# Interface edits in a nanobody designed against RsfS

The target was the ribosomal silencing factor RsfS from Eubacteriales, a bacterial protein that hinders the joining of ribosomal subunits. The site combined a loop around Ile32 and Phe35, a strand surface bearing Phe39, Trp79, Asp83 and His90, and a helix bearing Val105 and Trp106.

Target sequence: MLTDSKKLAMEIAKIIDDKKGQDICVLNIEHISSFADYFIIASGTSTRQVKAIADEIEDKLIEKGIFPDHKEGYDTGTWILLDYLSVVVHVFVEEERHFYNLERVWKDAINENIDKA

Starting nanobody: EVQLVESGGGLVQPGGSLRLSCAASGRIFSSYAMGWFRQAPGQEREFVALIFWDRGYTDYSDSAKGRFTISRDNAKNTVYLQMNSLKPEDTGVYFCAALDLRRLLYVYWGQGTQVTVSS

Structure prediction before any mutation:
Amino acid sequence: MLTDSKKLAMEIAKIIDDKKGQDICVLNIEHISSFADYFIIASGTSTRQVKAIADEIEDKLIEKGIFPDHKEGYDTGTWILLDYLSVVVHVFVEEERHFYNLERVWKDAINENIDKA
Amino acid sequence: EVQLVESGGGLVQPGGSLRLSCAASGRIFSSYAMGWFRQAPGQEREFVALIFWDRGYTDYSDSAKGRFTISRDNAKNTVYLQMNSLKPEDTGVYFCAALDLRRLLYVYWGQGTQVTVSS
Repeated sequence: MLTDSKKLAMEIAKIIDDKKGQDICVLNIEHISSFADYFIIASGTSTRQVKAIADEIEDKLIEKGIFPDHKEGYDTGTWILLDYLSVVVHVFVEEERHFYNLERVWKDAINENIDKA
Repeated sequence: EVQLVESGGGLVQPGGSLRLSCAASGRIFSSYAMGWFRQAPGQEREFVALIFWDRGYTDYSDSAKGRFTISRDNAKNTVYLQMNSLKPEDTGVYFCAALDLRRLLYVYWGQGTQVTVSS
């Protein structure tokens, strides 16, 4: 059975996948943090694609009455944050992704398999 | 805005110990992690240890594991790094940093404190 935050995270991952986002990670951080339940990390090949992915996430979730608490980085499109409180979404161009040692920070996160829809 | 000020560095013989402190001026949010990095001359800055501000989850680099302990005191807005069994390769400038876990960005850095391990 999926929780509300897990349902949201998997829905966002599906949207990213449909928009051909690359290297999609759905990280369950419930057991190591109190500020959020899931992180979603994905890449696009260009700022245009990154913006398109972010737009699609917002458009689909608005249809359900779901709005981000905070949105950052859209104007440049090299790294966009969509903060849905319990689910935090990062989409960036592949070149920007190397600035993170994400495995170190989230090494105890549980990586969810998006293919289990 | 948060300002981070490190202290406790110095000269120590191999096998010795030092305790570093990082005092924060300003609010450290529950969504932050605090960390220690170090940099030797001519080297890239490298991760040493990390602690989540709210739950106290910790992680260490391979070189620090077993010898160093990161801790925090939320009431004093202070992070500590206890360094034991120091080796010459631990020599460098040690920086305190604040990581905004929502943004995945190091948003504040201290000025650094020098640690020198030599005979």

All structures and outcomes here were computed, not measured, and real binding may differ. Residues are numbered sequentially along each chain, not by an antibody scheme. Every edit was made in the nanobody's best design so far, called the reference.

## Round 1: Leu99Val + Leu101Tyr

Predicted affinity was far lower. In CDR3, Leu99 had rested on target Val105, and Leu101 on target Phe35 and Trp106. No reliable pose emerged; valine may have been too short, or tyrosine too bulky.

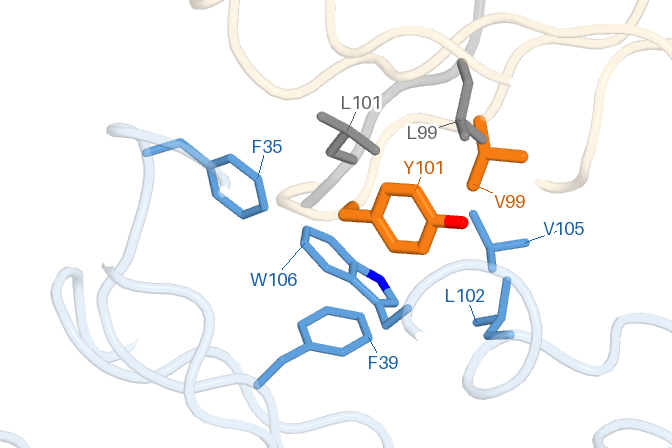
Leu99Val + Leu101Tyr near target Phe35, Val105 and Trp106, with old side chains gray, new ones orange and target residues blue. The close-ups each come from a single predicted structure, whose polar contacts are dashed; some don't hold up in repeat predictions, and the text doesn't count them.

## Round 2: Phe52Gly + Tyr57Leu

This CDR2 pair gave a large predicted loss. Both rings had covered target Ile32, with Phe52 also touching Trp106 and Tyr57 hydrogen-bonding to Asp108. The complex could not be modelled confidently, plausibly because aromatic surface and a hydrogen-bond donor disappeared together.

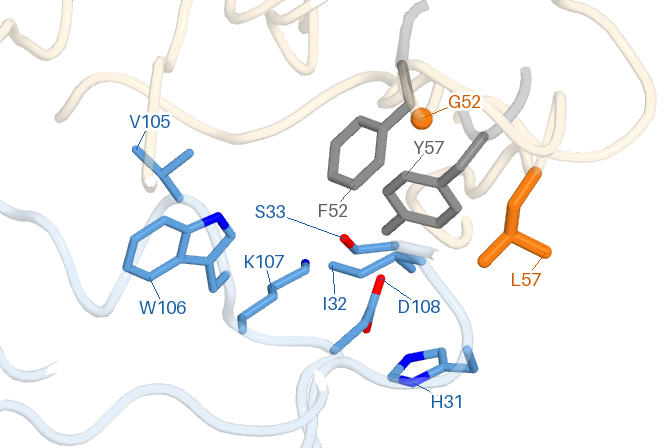
Phe52Gly + Tyr57Leu beside target Ile32, Trp106 and Asp108.

## Round 3: Leu101Ala + Arg103His

The variant scored below the reference. Alanine offered little to replace leucine's packing on target Phe35 and Trp106, while mostly neutral histidine was unlikely to keep arginine's salt bridge to target Glu72. With the pose uncertain, both explanations remained inferences.

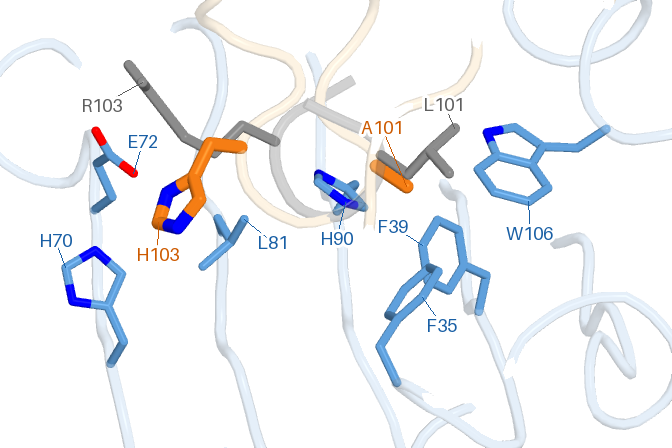
Leu101Ala + Arg103His near target Phe35, Glu72 and Trp106.

## Round 4: Asp59Arg + Leu104Tyr

These edits were predicted to weaken binding. Asp59, in CDR2, had formed salt bridges with target Arg104 and Lys107, which arginine would tend to repel. Leu104, in CDR3, had occupied a pocket of target Phe39, Trp79, His90, Leu102 and Trp106, perhaps too tight for tyrosine. No dependable pose was obtained.

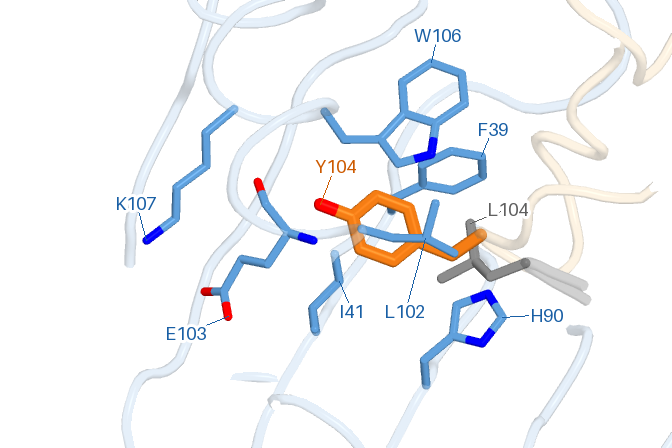
Leu104Tyr among target Phe39, His90, Leu102 and Trp106.

## Round 5: Asp59Gly + Leu104Asn

Predicted affinity was lower. Gly59 made no lasting contact, and polar Asn104 only grazed target Leu81 instead of filling the largely hydrophobic pocket. The nanobody shifted, and new contacts, including its Leu101 against target Phe39, apparently failed to compensate.

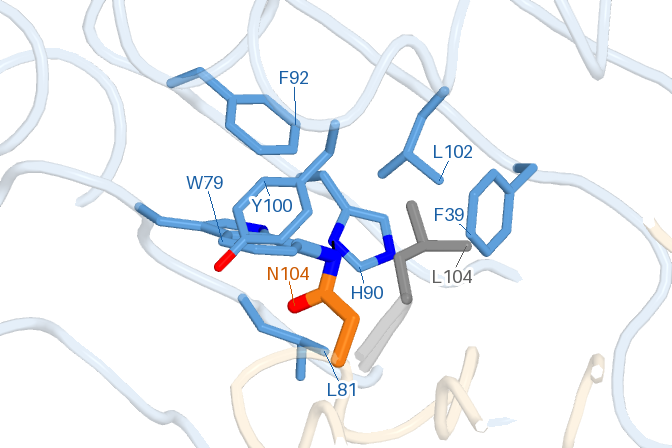
Leu104Asn near target Phe39, Trp79 and Leu81.

## Round 6: Asp59Ala + Arg103Pro

A large predicted loss followed, and the binding mode was unresolved. The edits removed the charged partners of target Arg104, Lys107 and Glu72. Proline may also have distorted CDR3.

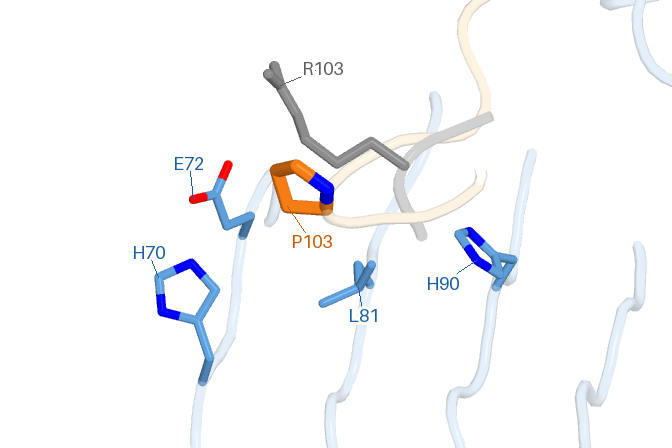
Arg103Pro near target Glu72 and His90.

## Round 7: Asp59Leu + Arg102Asp

This design scored far below the reference, without a trustworthy pose. In CDR3, Arg102 had formed a salt bridge with target Asp83 and hydrogen bonds to the backbone of Phe35 and Leu85. Aspartate would bring a like charge toward Asp83, while Leu59 could form no salt bridges.

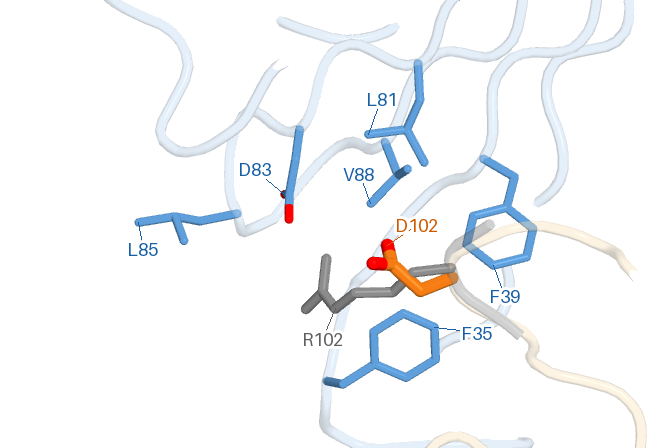
Arg102Asp near target Phe35, Asp83 and Leu85.

## Round 8: Asp54Tyr + Arg102His

Binding was predicted to weaken greatly. In CDR2, Asp54 had hydrogen-bonded to target Ser34, where tyrosine may have been too large. Histidine probably lacked the reach and charge for arginine's network around target Asp83. The nanobody's placement was uncertain.

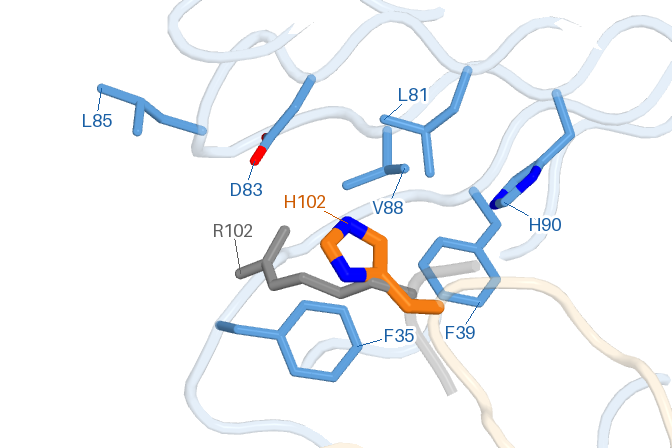
Arg102His near target Phe35, Asp83 and Leu85.

## Round 9: Phe52Met + Arg103His

The result was a predicted loss. Methionine replaced the flat ring lying against target Ile32 and Trp106, and histidine again put the salt bridge to target Glu72 at risk. No credible pose showed which mattered more.

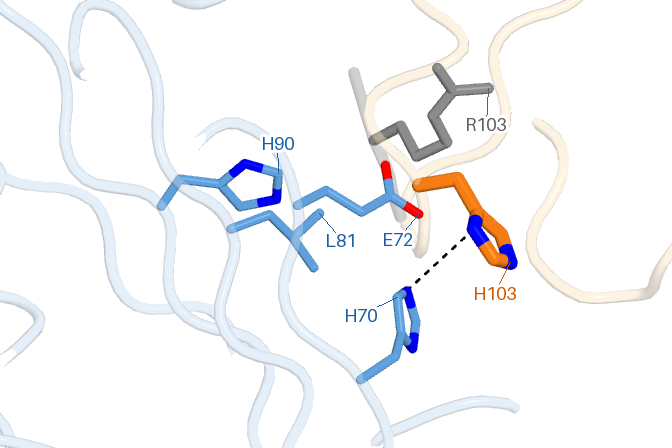
Arg103His beside target Glu72 and His90.

## Round 10: Phe52Tyr + Leu104Pro

Predicted affinity fell far below that of the reference, and no pose was well supported. Proline could have underfilled leucine's pocket and bent CDR3. The effect of the added hydroxyl near target Ile32 and Trp106 could not be separated from this.

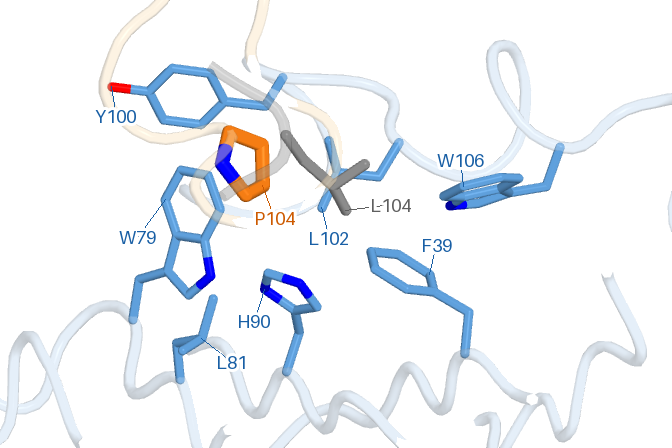
Leu104Pro among target Phe39, Trp79, Leu102 and Trp106.

## Round 11: Arg55Ser + Arg102Ala

The pair was predicted to weaken binding. In CDR2, Arg55 had hydrogen-bonded to the backbone of target Glu30 and His31, whereas serine bonded to that of Ile32. Ala102 kept only the main-chain bond to target His90. Losing the long arginines' polar networks was the likely cost.

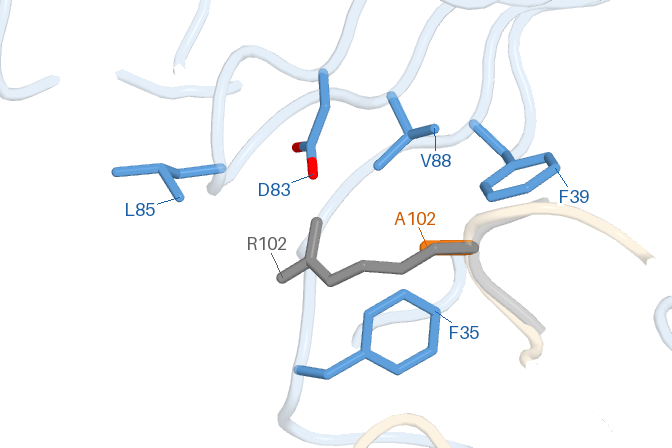
Arg102Ala near target Phe35, Asp83 and Leu85.

## Round 12: Phe52Met + Tyr57Phe

Predicted affinity was lower. Met52 merely brushed target Ile32 and Phe35, no longer covering Trp106. Phe57 stayed on Ile32 but had no hydroxyl for Asp108. The pose moved and some CDR3 contacts were lost, suggesting that these two positions helped align the interface.

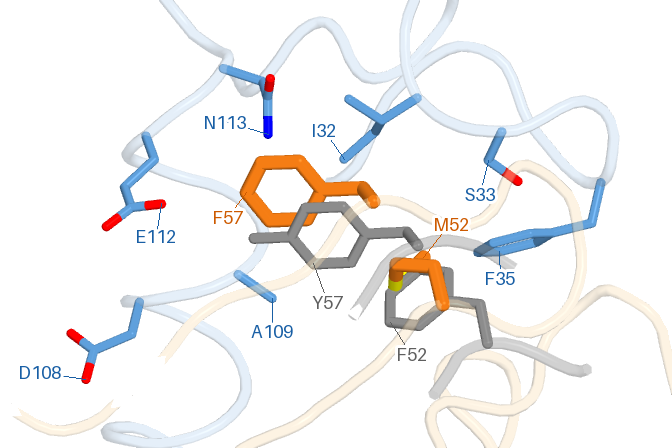
Phe52Met + Tyr57Phe near target Ile32, Phe35 and Asp108.

## Round 13: Tyr57His + Leu104Met

This pair gave a predicted gain and became the reference. Histidine preserved tyrosine's packing on target Ile32 and its hydrogen bond to Asp108. Methionine kept all of leucine's pocket contacts and added target Val105, while nanobody Arg102 gained packing on target Leu85. The flexible, unbranched methionine may have fitted the pocket better, although neither edit was tested alone.

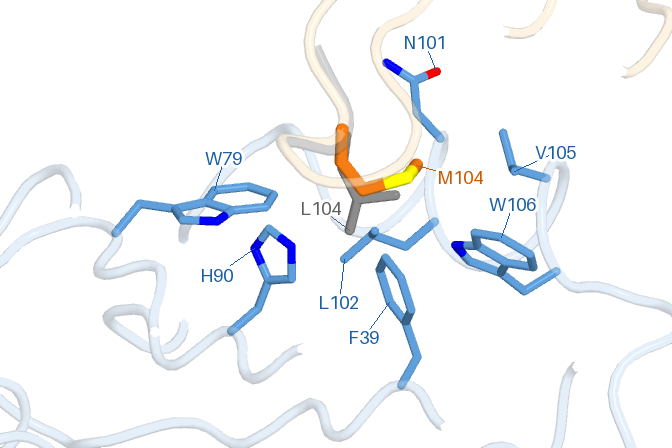
Leu104Met among target Phe39, Trp79, Val105 and Trp106.

## Round 14: Phe29Ser + Phe52His

Predicted affinity was higher, and both edits were carried forward. Position 29, in CDR1, had no persistent target contact before or after, so contacts did not explain any part it played. His52 retained the ring's packing on target Ile32, Val105 and Trp106 and added a hydrogen bond to the Val105 backbone, a plausible source of the gain. Nanobody Asp54 and Arg55 gained bonds to the target loop's backbone, though Asp59 lost its salt bridge to target Lys107.

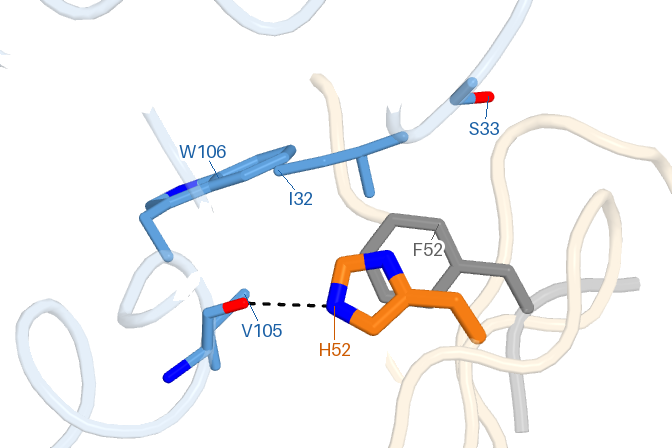
Phe52His beside target Ile32, Val105 and Trp106.

## Round 15: Asp54Asn + Arg102Tyr

The variant scored far below the new reference. Asn54 scarcely touched target Ser34, to which aspartate had been hydrogen-bonded. Tyr102 packed broadly and hydrogen-bonded to target Asp83, but lost the salt bridge and the bonds to the Phe35 and Leu85 backbone. The extra packing seemed insufficient to offset these polar losses.

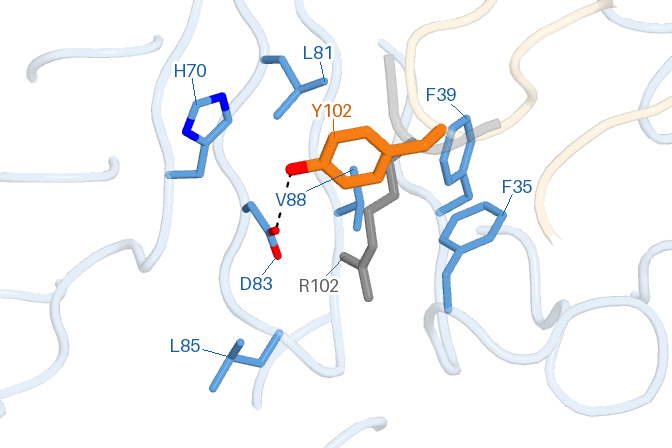
Arg102Tyr among target Phe35, Leu81, Asp83 and Val88.

## Round 16: Arg55Ile + Arg102Leu

These edits produced a predicted loss. Ile55 lay against target Ile32, Ser33 and Ser34, and Leu102 against target Phe35, Leu81 and Val88. Neither side chain could replace the arginines' hydrogen bonds or the salt bridge to target Asp83, which probably mattered more. Nanobody His52 also lost contact with target Val105.

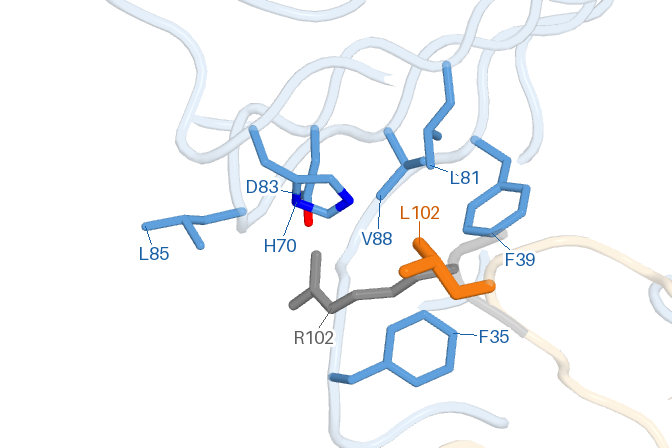
Arg102Leu among target Phe35, Leu81, Asp83 and Val88.

## The final design

The best design came from round 14 and carried Phe29Ser + Phe52His + Tyr57His + Leu104Met. Its predicted affinity was far higher than that of the starting nanobody, and its interface was modelled with moderate confidence.

Final nanobody: EVQLVESGGGLVQPGGSLRLSCAASGRISSSYAMGWFRQAPGQEREFVALIHWDRGHTDYSDSAKGRFTISRDNAKNTVYLQMNSLKPEDTGVYFCAALDLRRMLYVYWGQGTQVTVSS

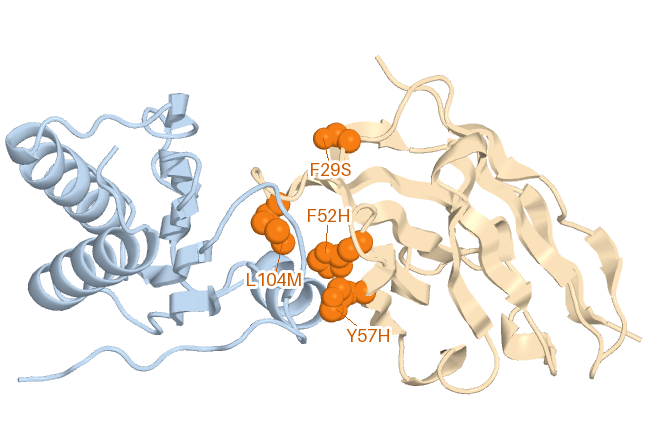
The final complex, with the target pale blue, the nanobody pale orange and the side chains that differ from the start as orange spheres.

## What the predictions favored

Because edits came in pairs, preferences at single positions were inferred. In CDR3, the predictions favored a flexible hydrophobic residue at 104, with methionine in the best design, for the pocket around target Phe39, Trp79 and Trp106. They also favored leucines at 99 and 101, against target Val105 and Phe35, and arginines at 102 and 103, opposite target Asp83 and Glu72.

In CDR2, the favored residues at 52 and 57 were histidines, rings that packed on target Ile32 while hydrogen-bonding to the Val105 backbone and to Asp108, respectively. Asp54 and Arg55 held the target loop from Glu30 to Ser34, and Asp59 complemented target Arg104.

The predictions argued against designs that neutralized or reversed these charges, traded hydrogen bonds for packing alone, removed the rings at 52 and 57, introduced proline into CDR3, or placed asparagine or tyrosine at 104.